Biochemist: What surface does this antibody Fv cover?

Structural biologist: A patch of strands, loops and helix on a bacterial Pleckstrin homology domain-containing protein. All structures and binding changes here are computed, with no measurement to confirm them.

Biochemist: The target is MATARQRFPMRLERCALPFLAICGGLPRWSYVEVGPQDLLLRFGWAFAATIPRDEIEFVRPARWSPLVGLGWRVTLNGSIGLIGSLAGVVEIGLRRRRLFRLAVLPWPTRRLFVSLQDPEAFLHALTSLPSPS

The starting heavy (HC) and light (LC) chains, each numbered sequentially, are VH: EVQLQESGPSLVKPSQTLSLTCSVTGDSVTNYYWSWIRKFPGNKLEYMGYIESDGSTDYHPSLKSRISITRDTSKNQHYLQLSSVTTEDTATYYCANHFYSYWGEGTLVTVSA VL: DIVLTQSPATLSVTPGDSVSLSCRASQSVLALLHWYQQKSHESPRLLIKYAKMLQSGIPSRFSGSGSGTDFTLSINSVETEDFGMYFCQQSYKDPETFGGGTKLEIK

I'm planning HC N31D with LC A31R. HC Asn31's backbone hydrogen-bonds to target Arg110, and LC Ala31 grazes target Thr127. What happens to binding?

Structural biologist: Predicted binding increases, making this the incumbent. HC Asp31 has no steady contact, but LC Arg31 lies against target His124 and Thr127 and hydrogen-bonds to Ser128. Its reach probably helps, though neither swap is tested alone.

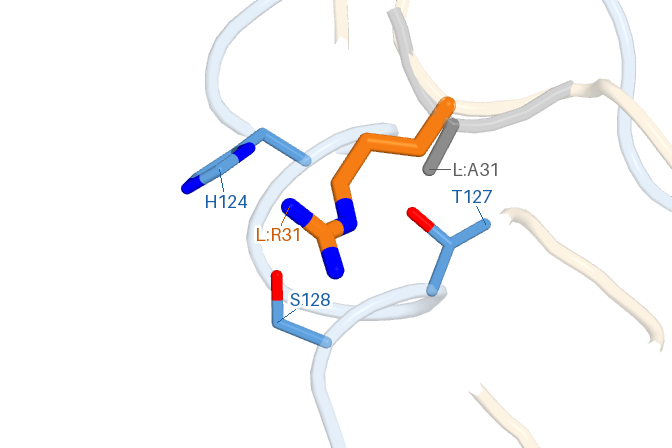
LC A31R beside target His124, Thr127 and Ser128, with the old side chain gray, the new orange and the target blue. In every panel, a dashed line is a polar contact in that particular model; the text goes by what most predictions agree on, which may be fewer bonds.

Biochemist: Say we add HC Y33S and LC R31H. HC Tyr33 currently lacks a steady partner, while LC Arg31 has those three. Gain or loss?

Structural biologist: A predicted loss. HC Ser33 skims target Arg110, and LC His31 only hydrogen-bonds to target His124, perhaps being too short for the rest.

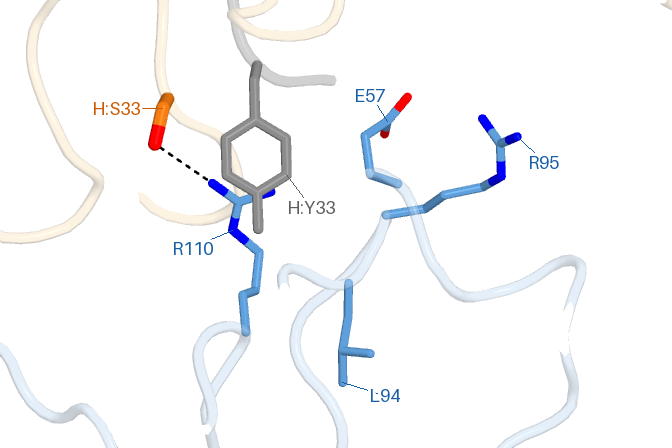
HC Y33S near target Glu57, Leu94, Arg95 and Arg110.

Biochemist: Would HC D31Y with LC Y50F hurt? HC Asp31 has no stable contact; LC Tyr50 rests on target Thr127.

Structural biologist: Yes, badly, in the prediction. HC Tyr31 meets target Asn77 and Arg97, LC Phe50 meets target Phe58, Val59 and Thr127, and LC Glu96 pairs with target Arg60. Those added contacts don't explain the drop.

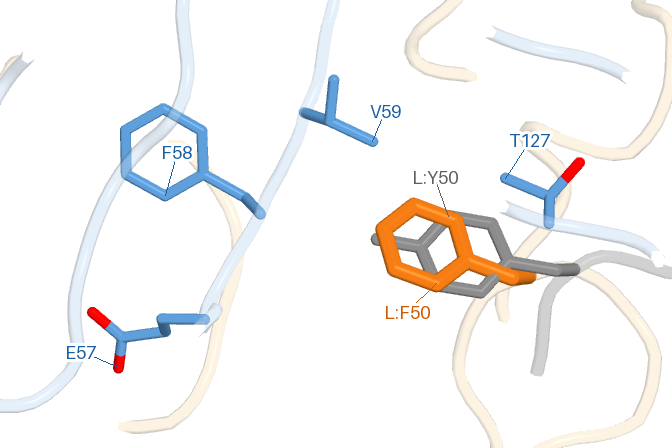
LC Y50F among target Glu57, Phe58, Val59 and Thr127.

Biochemist: HC Glu52 forms a salt bridge with target Arg111, and LC Leu30 touches target Glu120 and Leu123. Is HC E52A with LC L30F predicted to bind more tightly?

Structural biologist: Far less tightly, by prediction, with no reliable placement. Alanine cannot keep the salt bridge, and phenylalanine may crowd the helix.

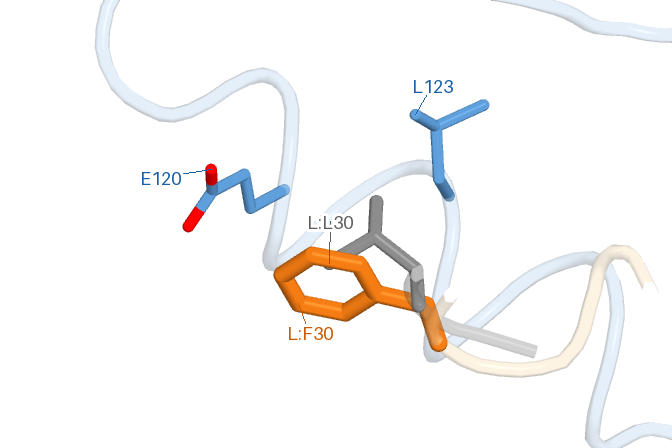
LC L30F beside target Glu120 and Leu123.

Biochemist: Would HC S56Y with LC Y50I be expected to hold more firmly? HC Ser56 has no regular partner, and LC Tyr50 sits against target Thr127.

Structural biologist: The expected hold is much weaker, and the pose uncertain. Branched isoleucine may be a poor substitute for a flat ring, or the new HC tyrosine may intrude.

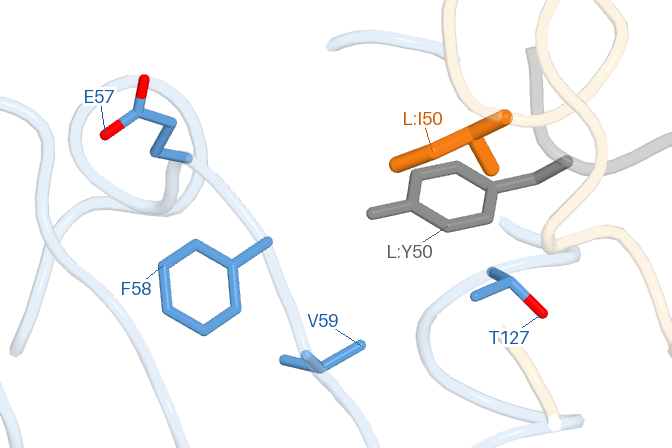
LC Y50I near target Glu57, Phe58, Val59 and Thr127.

Biochemist: LC Leu32 brushes target Val59, Arg60, Pro61 and Thr127, and LC Ser91 brushes that same arginine. What happens with LC L32A and S91A?

Structural biologist: Predicted binding falls sharply, and no dependable pose emerges. Even light contacts may matter, by filling space or supporting the binder's loops.

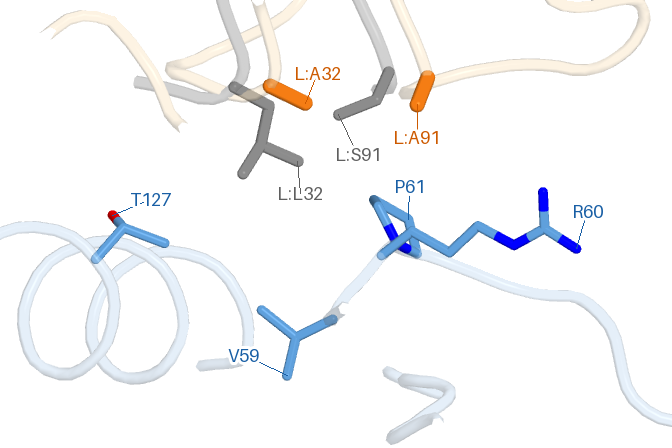
LC L32A and S91A near target Val59, Arg60, Pro61 and Thr127.

Biochemist: Take HC D31I with LC R31Y. The aspartate has no fixed partner; the arginine engages target His124, Thr127 and Ser128. Gain or loss?

Structural biologist: A large computed loss, without a trustworthy pose. A rigid ring may not reproduce arginine's flexible, polar reach, and removing the acid could also cost something.

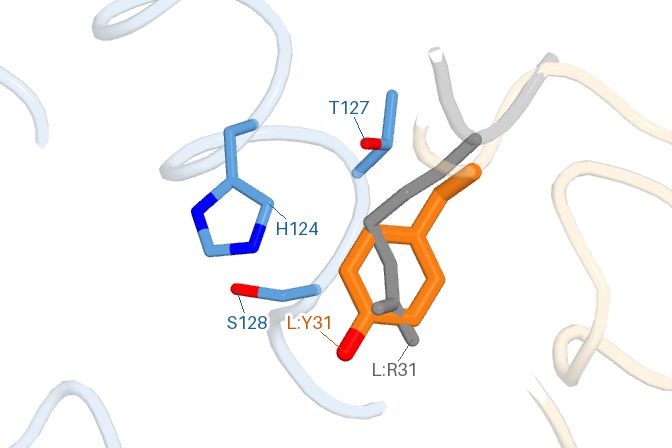
LC R31Y beside target His124, Thr127 and Ser128.

Biochemist: Are HC Y33P and LC Y50S likely to hurt? HC Tyr33 makes no consistent contact, and LC Tyr50 leans on target Thr127.

Structural biologist: Yes, they are predicted to. HC Pro33 touches target Arg111, LC Ser50 still reaches target Thr127, and LC Glu96 pairs with target Arg60. The contacts offer no clear cause.

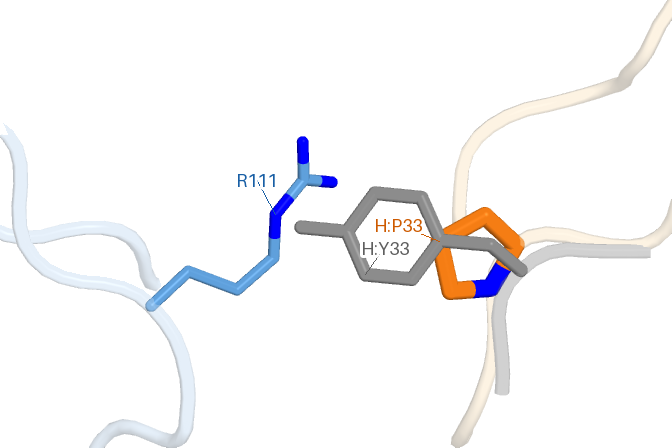
HC Y33P by target Arg111, with the old binder laid onto the new pose.

Biochemist: Is HC E52Q with LC L32W expected to bind more tightly than the incumbent? The glutamate pairs with target Arg111; the leucine just reaches target Val59, Arg60, Pro61 and Thr127.

Structural biologist: Far less tightly, the prediction says, and the placement is unresolved. Glutamine lacks the charge for a salt bridge, and tryptophan may overfill its space.

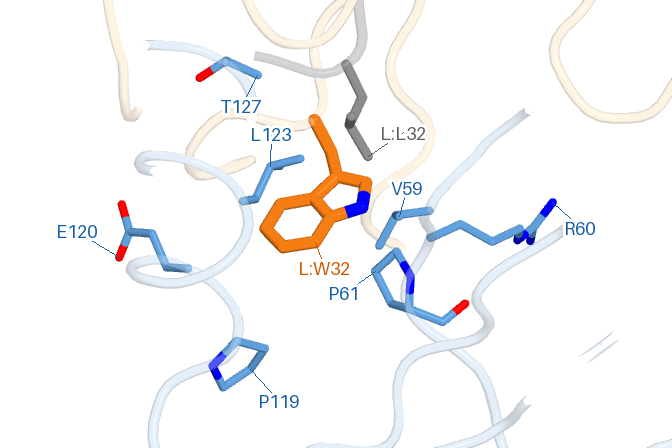
LC L32W among target Val59, Arg60, Pro61, Leu123 and Thr127.

Biochemist: Would HC E52D with LC M53Q be predicted to hold more firmly? HC Glu52 has its bridge to target Arg111, and LC Met53 touches target Ser131.

Structural biologist: Yes, the modelled hold is firmer, giving a new incumbent. HC Asp52 keeps the bridge. LC Gln53 keeps the serine contact and hydrogen-bonds to target Leu129's backbone. An amide plausibly suits that exposed backbone, though either swap could be responsible.

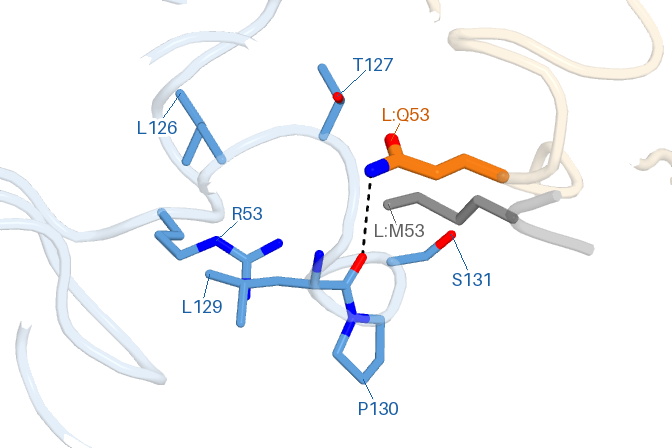
LC M53Q near target Thr127, Leu129, Pro130 and Ser131.

Biochemist: HC Asp52 now pairs with target Arg111, and HC Ser53 hydrogen-bonds to target Asn77's backbone. What happens with HC D52E and S53Y?

Structural biologist: Predicted binding decreases. HC Tyr53 contacts target Thr75, Asn77 and Phe113, with a backbone hydrogen bond to the asparagine, but HC Glu52 loses the bridge. Glutamate managed it earlier, so the neighbouring ring may be shifting the loop.

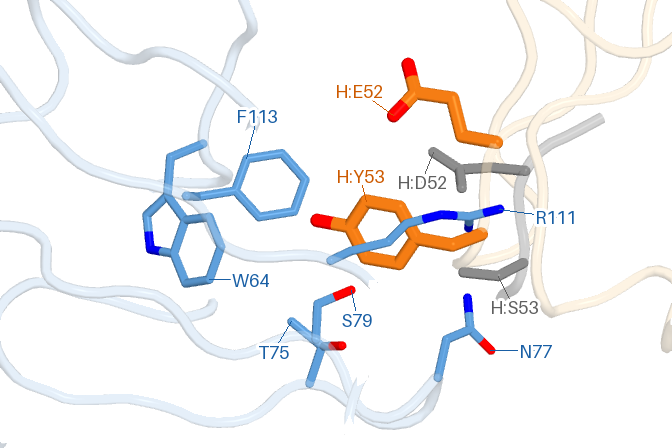
HC S53Y and D52E near target Thr75, Asn77, Arg111 and Phe113, with the old binder laid onto the new pose.

Biochemist: Say we make HC D54L and H98T. HC Asp54 touches target Leu76 and Asn77; HC His98 hydrogen-bonds to target Glu57 and lies against Phe58. Gain or loss?

Structural biologist: An expected loss. HC Leu54 meets target Thr75, while HC Thr98 has no lasting contact. Some contacts form elsewhere, but HC Asp52's bridge goes, as do two LC leucine contacts, suggesting the binder settles differently.

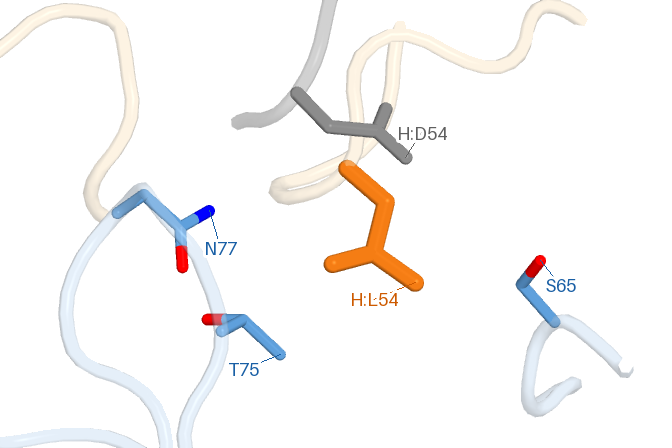
HC D54L near target Ser65, Thr75 and Asn77, with the old binder laid onto the new pose.

Biochemist: Would HC Y32F with LC L30Y hurt? HC Tyr32 rests against target Arg110, and LC Leu30 against target Glu120 and Leu123.

Structural biologist: Yes, the predicted damage is large. HC Phe32 adds target Phe58, Gly93 and Leu94, but LC Tyr30 loses target Leu123. Both rounds with a ring at LC 30 fare poorly, hinting that leucine fits better.

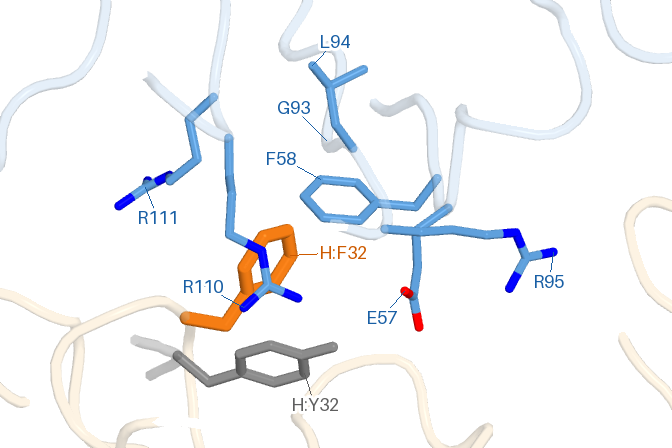
HC Y32F among target Phe58, Gly93, Leu94 and Arg110.

Biochemist: LC Lys52 touches target Ser128 and hydrogen-bonds to its backbone; LC Glu96 has a salt bridge to target Arg60. Is LC K52S with E96Y predicted to bind more tightly?

Structural biologist: Yes, the modelled binding is tighter, so it becomes the incumbent. LC Ser52 grazes target Thr127, and LC Tyr96 hydrogen-bonds to target Arg60. LC Arg31 and Gln53 gain hydrogen bonds to that threonine's backbone, and HC Ser101 gains one to target Glu57. Trimming the lysine may let its neighbours settle closer, but the swaps aren't separated.

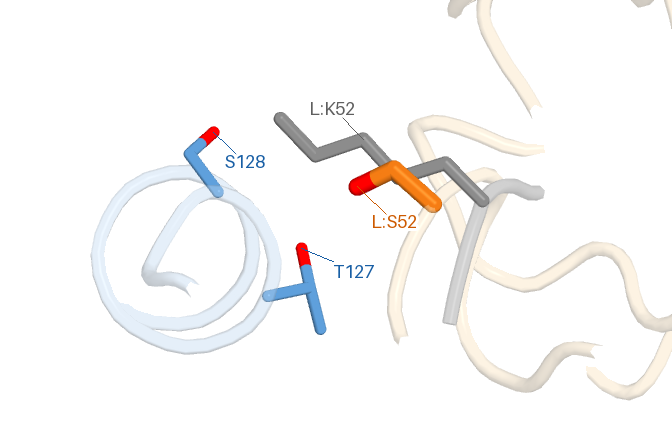
LC K52S beside target Thr127 and Ser128.

Biochemist: Which design comes out best?

Structural biologist: That one, carrying HC N31D and E52D plus LC A31R, K52S, M53Q and E96Y. It has a confident pose and is predicted to bind far better than the start.

Its sequences are VH: EVQLQESGPSLVKPSQTLSLTCSVTGDSVTDYYWSWIRKFPGNKLEYMGYIDSDGSTDYHPSLKSRISITRDTSKNQHYLQLSSVTTEDTATYYCANHFYSYWGEGTLVTVSA VL: DIVLTQSPATLSVTPGDSVSLSCRASQSVLRLLHWYQQKSHESPRLLIKYASQLQSGIPSRFSGSGSGTDFTLSINSVETEDFGMYFCQQSYKDPYTFGGGTKLEIK

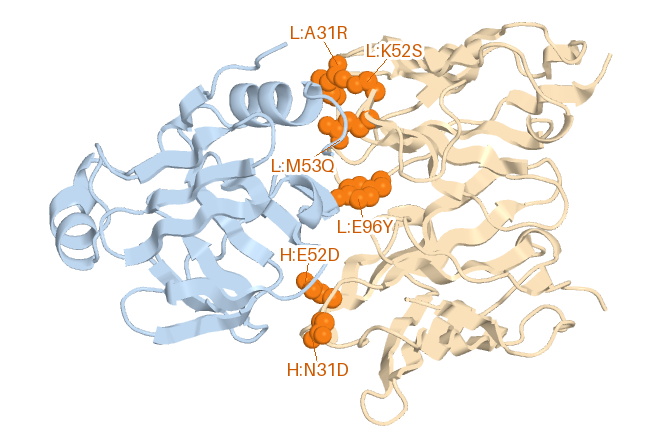
The final complex, target pale blue and binder pale orange, with side chains that differ from the start as orange spheres.

Biochemist: So what does this target want?

Structural biologist: The predictions favor acids facing its arginines: in the final model, HC Asp27, Asp31 and Asp52 pair with target Arg110, Arg97 and Arg111 respectively, and LC Asp94 with target Arg60. HC Tyr33 and LC Tyr96 also hydrogen-bond to Arg60.

Long polar side chains, LC Arg31 and Gln53, suit the target's stretch from His124 to Ser131. Leucines fit at LC 30 and 32, and rings at LC Tyr50 and HC Phe99 cover the target strand from Glu57 to Val59.

Since swaps come in pairs, individual blame is uncertain, but the predictions argue against neutralizing HC 52, putting rings at LC 30 to 32, or replacing HC Tyr33 or LC Tyr50.